# Fitting a minibinder to the edge strands of CsgB

A lone histidine sits on the last strand of CsgB, the surface-exposed curli fiber nucleator from Pseudomonadaceae. That strand and the one before it form the site for an 89-residue minibinder.

Target sequence: MTVIAMRSSASSLAARLALMMGLAAPAFAADLMETGDLGAAPAAQRDAAILQVGAGNQALIEQRGTALRGYIAQSGAAQEARLLQEGNDLSAVILQAGYGNVASIEQVGSDNRADIRQFGVQGDARIEQYGSGLSSRIVQYGNNQHTVVRQYR

Starting binder: NLVEIEVFYDWPDDDGEHPSPPIIIVVLLDSGDIVTIIIEIVKQRDGTADVTITVLRNGNRREFRFTLTRDQRRIRITIEGDRLTITVG

Co-folded model of the target and the binder:
């Protein structure tokens, strides 16, 4: 189980959080060790990274399982991102650039991919995936846009 | 086997015309098909909003146009197999 929670409130804090995300790359690299030819596994069991530029951005990544990749990048202010992954071979990306945007990804199952990109003000985007082999993406360019995508298998 | 998409429209407070940048949704279906859905909503001066939904699937483009009245704010798109359903509420 991996839980990463970050908040940006000042330029010095943002610089420290970016450095910690760089330090997570060494832990990520340690998890990249291959198990050899006989059953080669993905390089990382759980991968999580948060990059925040600006003030008042909040990010949370929760991961339970194996071969999980979760990434959050926030540029701007007062944005919230939450990523929950439970299962195997899951990949999620949240990119927010603006003000007051809210994004949430929930993946339960295996072999699922989700991508949220918000460019604007006060956008709300959610992807929920329950099952296997699911993939979706939301892109919002405007203000006050509210979108939910749910996939079931 | 089911994809549900919901878009909620926040009505502007004034009487003016309000074009919106698009919302783009991309989903992968069980068939292996990639469906791209582009939603554009333009509030008109008469108090209604014009909705254009463009659906791209397998190199084909389909366009759906309709109007929202002030008491409507939810657009729901469901995809199950080859069936695509759009409802407004």
């Amino acid at each position: 189980m991996t839980v990463i929670a970050m908040r940006s409130s000042a330029s010095s804090l943002a610089a420290r959080l970016a450095l910690m995300m760089g330090l997570a790359a060494p832990a990520f690299a340690a998890d990249l060790m291959e198990t050899g030819d006989l059953g080669a596994a993905p390089a990382a069991q759980r991968d999580a990274a948060i990059l925040q530029v600006g003030a008042g951005n909040q990010a949370l990544i929760e991961q339970r399982g194996t071969a999980l990749r979760g990434y959050i990048a926030q540029s701007g202010a007062a944005q919230e991102a939450r990523l929950l992954q439970e299962g195997n071979d899951l990949s999620a990306v949240i990119l927010q650039a603006g003000y007051g945007n809210v994004a949430s990804i929930e993946q339960v199952g295996s072999d699922n991919r989700a991508d949220i990109r918000q460019f604007g003000v006060q956008g709300d985007a959610r992807i929920e995936q329950y099952g296997s082999g699911l993939s979706s993406r939301i892109v919002q360019y405007g203000n006050n846009q509210h979108t939910v995508v749910r996939q079931y298998r | 086997n089911l994809v549900e998409i919901e878009v909620f429209y926040d009505w502007p407070d004034d009487d003016g015309e309000h074009p919106s940048p698009p919302i783009i949704i991309v989903v992968l279906l069980d068939s292996g098909d990639i469906v791209t859905i582009i939603i554009e909503i333009v509030k008109q001066r008469d108090g209604t909003a014009d909705v254009t939904i463009t659906v791209l699937r397998n190199g084909n483009r389909r366009e759906f146009r309709f109007t929202l009245t002030r008491d409507q704010r939810r657009i729901r798109i469901t995809i199950e197999g080859d069936r695509l359903t759009i409802t407004v509420g």

All structures and binding changes here are computed predictions, not experimental observations.

Binder strand 1 pairs through backbone hydrogen bonds with target H146, V148, R150 and Y152, while strand 2 pairs with S135, R137 and V139. Throughout, residues numbered above 130 are the target's, and the rest are the binder's. Each round makes substitutions in the parent, the best design so far.

## The paired strands

Round 1 combines I5->L and I24->Y. In the parent, I5 rests against V149, while I24 pairs with V139 and touches Y141. The substitutions are predicted to strongly disfavor complex formation. No reliable bound arrangement emerges. Both remove a beta-branched side chain, a shape that favors extended backbone, so the strands may be less ready to pair.

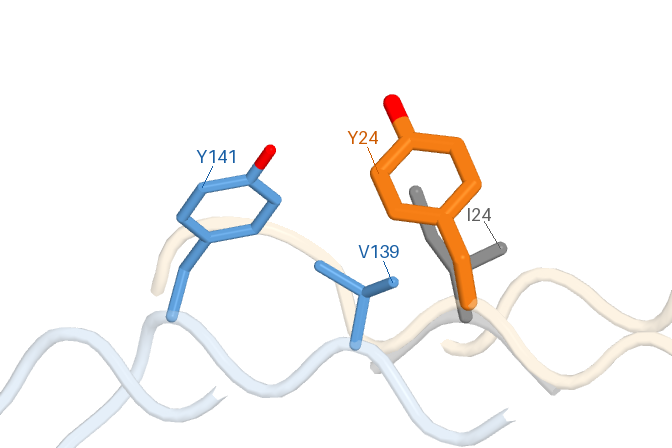
I24->Y near target V139 and Y141, with the old side chain gray, the new one orange and target residues blue. Only one of the repeated predictions is pictured each time, with dashes for its possible hydrogen bonds; some don't hold up in repeat predictions, and the text doesn't count them.

Round 2 tries F8->D, I25->E and L28->P, whose original side chains contact H146, T147 and S135, respectively. Carrying these, the binder is severely impaired in predicted binding and cannot be placed with confidence. Proline lacks the amide hydrogen used in strand pairing, and E25 may bury a charge, so there is more than one suspect.

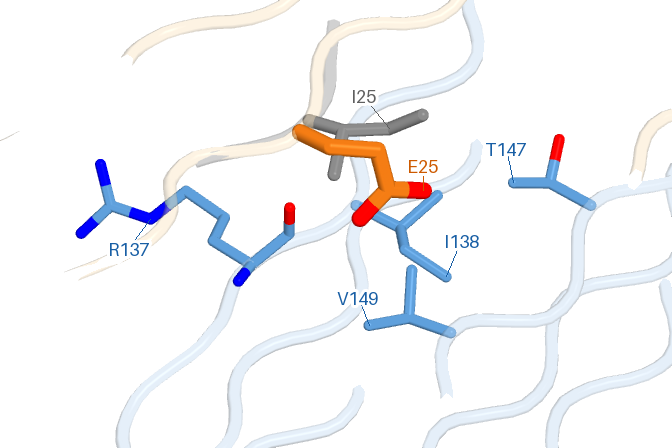
I25->E, laid onto the parent's pose, with target R137, I138, T147 and V149.

## The strand ends

Round 3 makes N1->E and P22->T. N1 only grazes Y152 and R153, and P22 sits loosely near Y141. In a word, the prediction is better, and this becomes the parent. T22 now hydrogen-bonds to the backbone of Y141 and packs against that residue, while E1 stays peripheral. D10 gains a backbone bond to N144, I23 reaches Q140 and I25 reaches V149, although P21 loses some packing and E6 its salt bridge to R150. Replacing proline plausibly extends the pairing of strand 2, but neither substitution is tested alone.

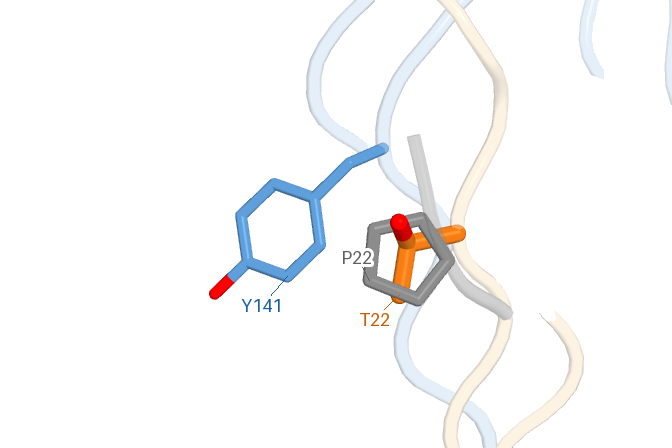
P22->T beside target Y141.

Round 4 brings I5->L, P21->W and V27->H. I5 contacts V149, P21 leans on Q145, and V27 brushes S135, S136 and Q151. Modelling suggests much poorer binding, with no convincing complex. The larger rings may crowd both ends of strand 2, though I5->L, shared with round 1, could also be responsible.

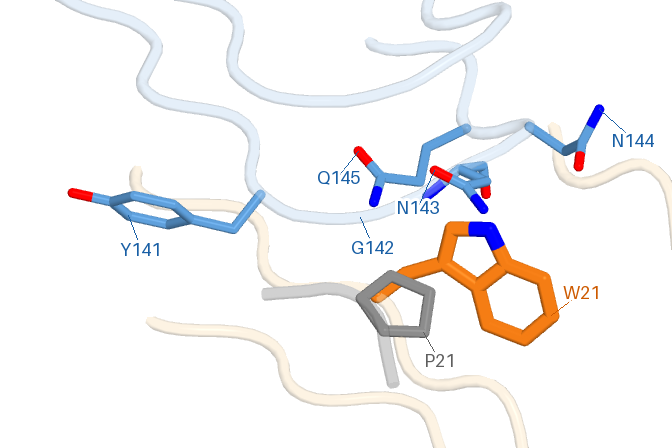
P21->W, laid onto the parent's pose, with target Y141 through Q145.

Round 5 tests E1->I, T22->I and V26->D. E1 lies near L134, while T22 and V26 pair with Y141 and R137. Relative to the parent, the set seems to leave modelled complex formation about the same, and it is not kept. I1 settles against L134, D30 loses its packing with R153, and both backbone pairings survive. Positions 22 and 26 probably work mainly through their backbones, which would leave latitude in the side chain.

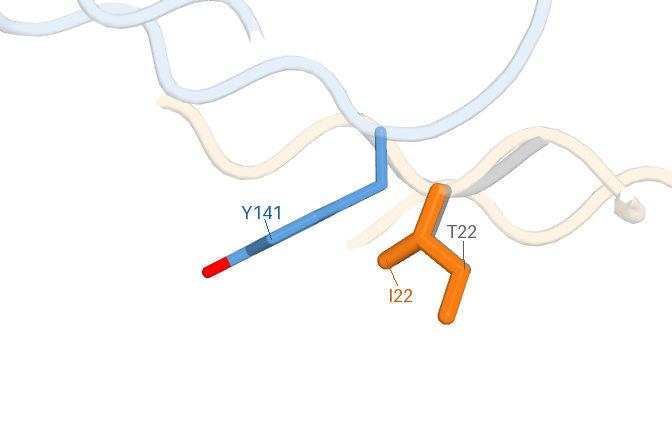
T22->I beside target Y141.

## The surface around T147 and V149

Round 6 makes V7->T and V27->Q, replacing a valine that rests on T147 and another lying loosely by S136 and Q151. With these, the binder is greatly impaired in predicted binding. Yet T7 hydrogen-bonds to T147 and the H146 backbone, and Q27 to S136 and Q151, while I25 loses contact with T147. Polar groups must shed water to enter an interface, and these new bonds may not repay that cost.

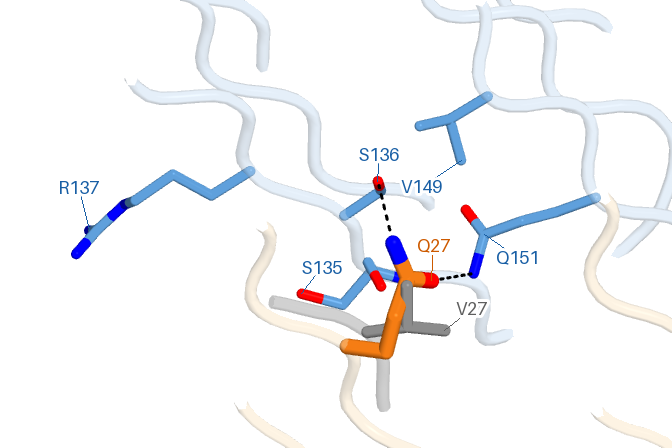
V27->Q among target S135, S136, R137, V149 and Q151.

Round 7 pairs I5->M with E6->S, where I5 touches V149 and E6 bonds to the V148 backbone. The computed verdict, in a word, is worse. Both contacts persist, so they do not explain the decline. Flexible methionine may fit less snugly, or the lost negative charge may matter near R150.

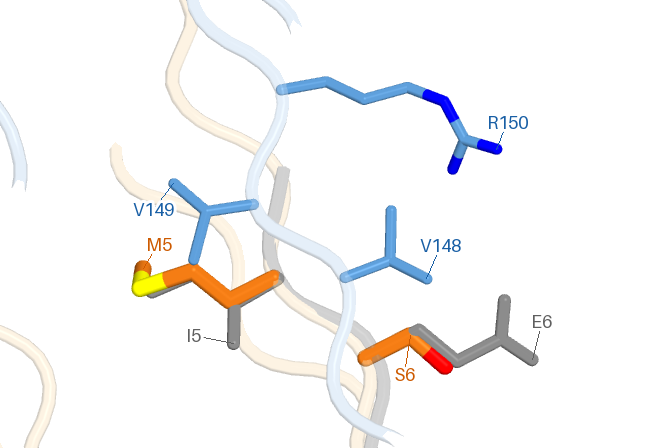
E6->S and I5->M opposite target V148, V149 and R150.

Round 8 introduces I24->K and L28->I at the residues paired with V139 and S135. The calculation suggests far poorer binding and finds no dependable placement. Lysine may be unwelcome at a site already bearing several arginines, but the altered branching at position 28 cannot be ruled out.

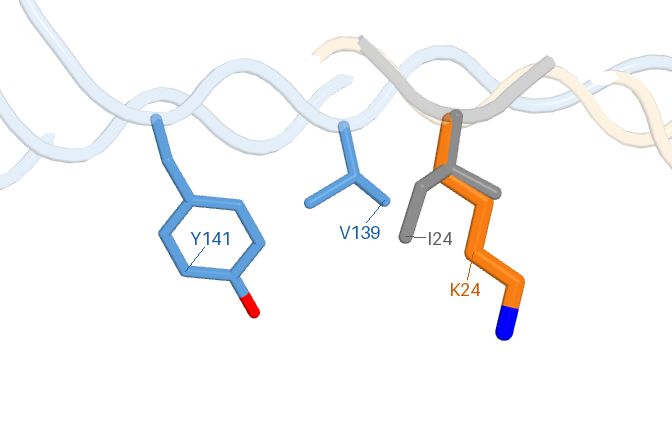
I24->K near target V139 and Y141.

Round 9 tries E1->G and I25->Y. E1 skims the target's end, whereas I25 lies across T147 and V149. Compared with the parent, the pair is expected to sharply disfavor complex formation. The bound geometry is uncertain. Tyrosine's hydroxyl might lack a partner on this partly nonpolar surface, and glycine might loosen the start of strand 1.

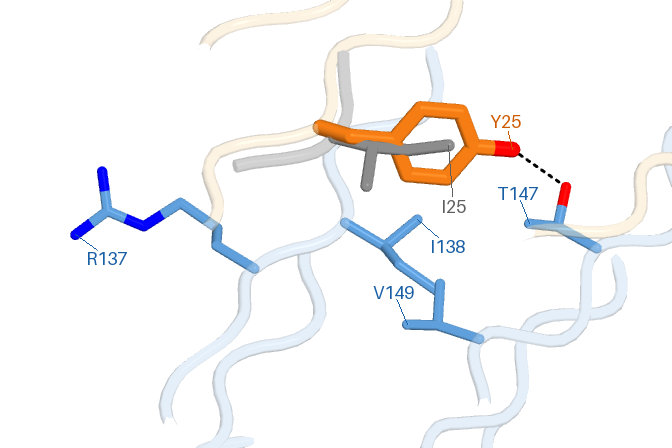
I25->Y with target R137, I138, T147 and V149.

## H146 and the neighboring turn

Round 10 makes F8->E and T87->E. F8 pairs with H146 and leans against it, while T87, on strand 7, has no lasting target contact. Carrying both glutamates, the binder is improved in predicted binding and becomes the parent. E8 keeps the same contacts and E87 makes no steady ones, so contacts alone offer no explanation. Added negative charge may complement this arginine-rich site.

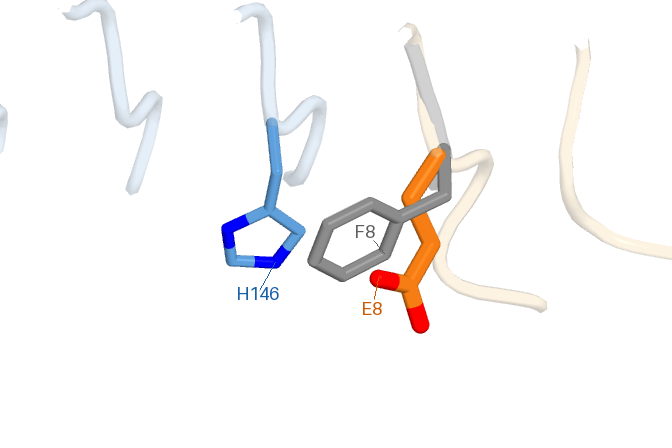
F8->E beside target H146.

Round 11 tests D10->S and I23->N. D10 touches N144, and I23 contacts Q140, Q145 and T147. Summed up in a word, the prediction is neutral, so the parent stays. S10 hydrogen-bonds to H146 and the N144 backbone, and N23 to Q145 and T147. Y9 and T22 also engage Q145, while E8 loses its packing against H146. The new bonds may merely offset the cost of shedding water and nonpolar contact.

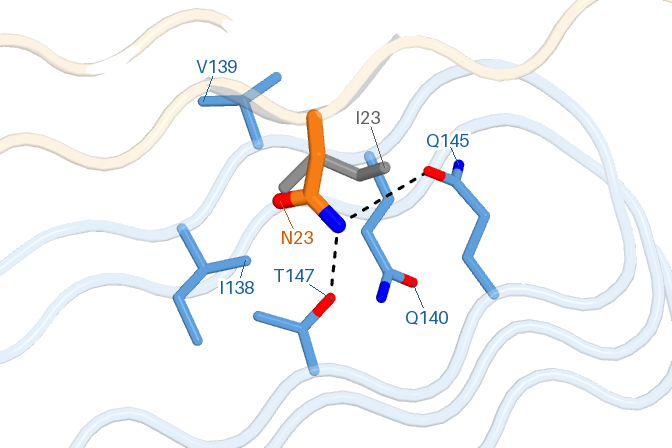
I23->N among target I138, V139, Q140, Q145 and T147.

Round 12 combines I5->M and P19->I, whose parent residues touch V149 and N143. Modelling points to poorer binding. M5 still meets V149, and I19 shifts to G142. Methionine at position 5 now appears in two setbacks, suggesting a preference for isoleucine, though losing proline could also slacken the loop.

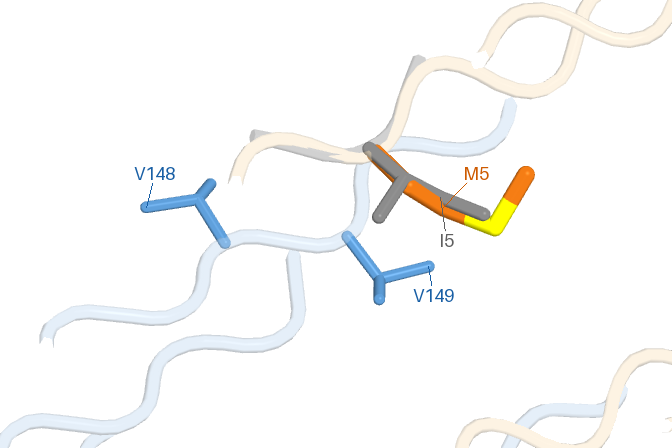
I5->M next to target V148 and V149.

## The terminal arginines and the face of strand 2

Round 13 makes E1->M and E8->F. In this parent, E1 forms a salt bridge with R153, and E8 pairs with and touches H146. Together the substitutions seem to strongly disfavor complex formation in the model. M1 lies against L134 without the bridge, D30 slips from R153, and F8 retains the H146 contacts. Removing two acids probably weakens charge complementarity, consistent with round 10.

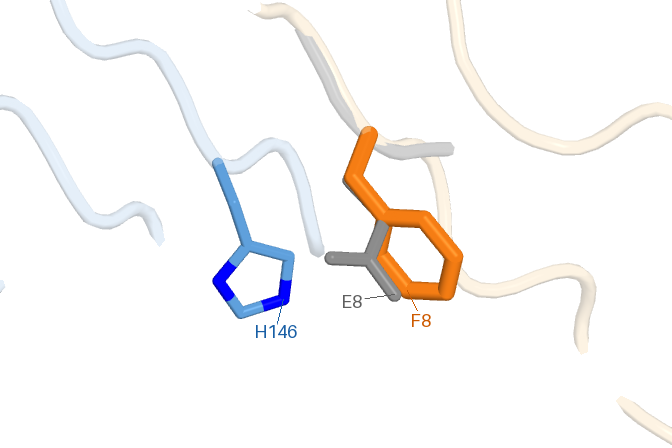
E8->F beside target H146.

Round 14 introduces Y9->L, I25->W and R45->S. Of the three old residues, only I25 steadily touches the target, at T147 and V149. With this trio, the binder is improved in computed binding, and it becomes the parent. W25 covers V149 and hydrogen-bonds to S136, L9 only brushes N144 and Q145, and S45 has no stable contact. E4 gains packing and a salt bridge with R150, and I5 reaches T147, while E8 and I23 lose packing against H146 and Q145. Tryptophan offers both a broad nonpolar face and a hydrogen-bond donor, which may suit this spot, though removing the positive R45 could also help.

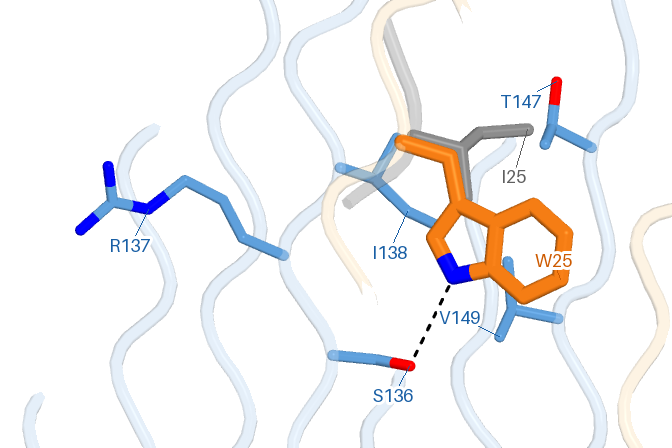
I25->W among target S136, R137, I138, T147 and V149.

Round 15 tries L2->I, E8->Y and D30->W. L2 pairs with and rests on Y152, E8 pairs with H146, and D30 touches R153. In brief, the prediction is much worse. I2 preserves its contacts, Y8 adds packing against H146, and T22 and I23 gain contacts near the target's turn. However, W30 has no steady partner, E4 loses its bridge to R150, and I5 leaves T147. Trading acids for aromatic rings again appears to suit this site poorly.

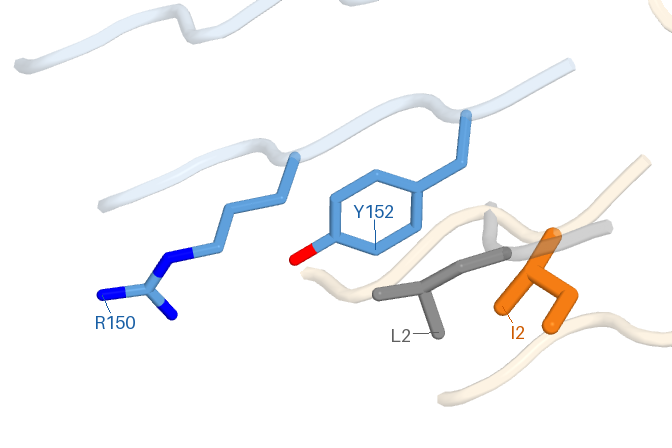
L2->I near target R150 and Y152.

Round 16 makes T22->L and I23->Q. T22 pairs with and lies against Y141, while I23 lightly touches the stretch around Q140 and T147. The calculation suggests much poorer binding, without a trustworthy docked structure. Since I22 and N23 are each tolerated in earlier rounds, the cause is unclear, but losing two adjacent beta-branched residues at once may destabilize strand 2.

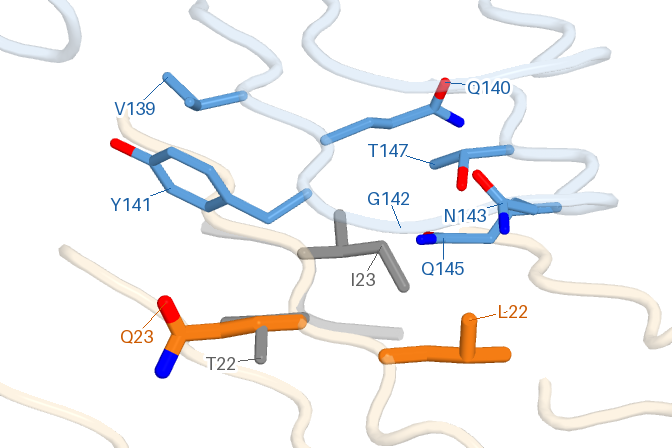
T22->L and I23->Q with target residues including Q140, Y141, Q145 and T147.

Round 17 tests W25->Y, V27->L and L28->I. W25 engages S136 and V149, V27 touches Q151, and the L28 backbone bonds to S135 and Q151. Relative to the parent, these are predicted to heavily disfavor complex formation. No well-defined complex results. Y25 and I28 each appear in an earlier large loss, hinting that exact shape matters here, although neither is isolated.

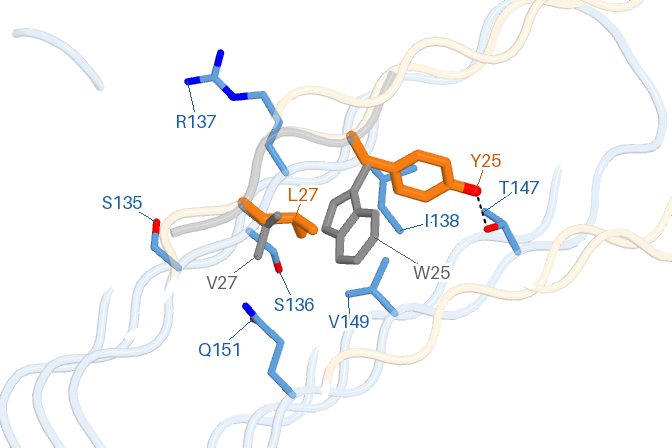
W25->Y and V27->L with target residues including S136, T147, V149 and Q151.

Round 18 pairs W25->P with D46->N. W25 spans S136 and V149, while D46 has no persistent target contact. Carrying both, the binder is greatly impaired in predicted binding. P25 only grazes R137, I138 and V149, and the S136 bond disappears. I23 gains packing against Q145 and T147, but E4 loses its bridge to R150 and I5 its contact with T147. Proline probably leaves a gap and strains the strand.

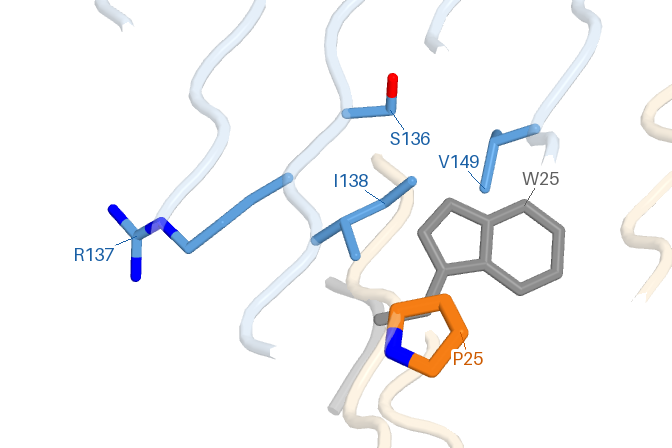
W25->P among target S136, R137, I138 and V149.

## The whole interface

The best design comes from round 14 and is predicted to bind far better than the start, with a confidently modelled interface. It carries N1->E, F8->E, Y9->L, P22->T, I25->W, R45->S and T87->E.

Final binder: ELVEIEVELDWPDDDGEHPSPTIIWVVLLDSGDIVTIIIEIVKQSDGTADVTITVLRNGNRREFRFTLTRDQRRIRITIEGDRLTIEVG

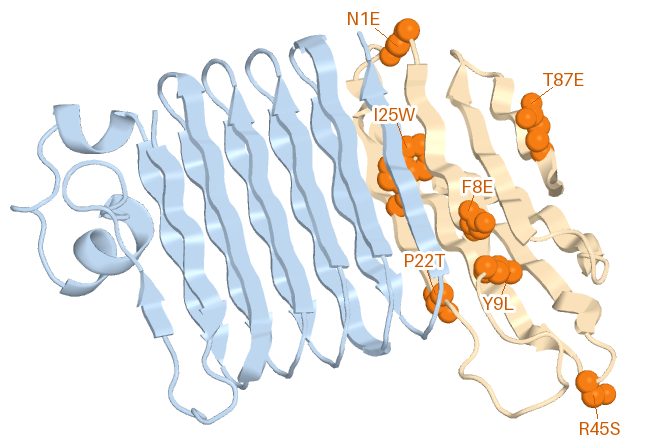
The final complex, with the target pale blue, the binder pale orange and side chains that differ from the start as orange spheres.

The predictions favor a binder that pairs along both target strands, using the backbones of positions 2, 4, 6, 8 and 10 on one side and 22, 24, 26 and 28 on the other. Beta-branched threonine or isoleucine suits position 22, opposite Y141. Nonpolar I5, V7 and V27 cover T147, V149 and Q151, while tryptophan at 25 joins packing against V149 with a hydrogen bond to S136. Around this core the predictions favor acids, with E4 and E6 at R150, E1 and D30 at R153, and E8 beside H146.

They disfavor designs with proline within the paired strands, leucine or methionine at 5, tyrosine or glutamate at 25, isoleucine at 28, or polar replacements for the valines at 7 and 27. Tyrosine or lysine at 24 and aromatic replacements for E8 also accompany large predicted losses. Because the substitutions come in groups, these preferences are inferences, but together they point to continuous backbone pairing, a closely fitted nonpolar core and an acidic rim.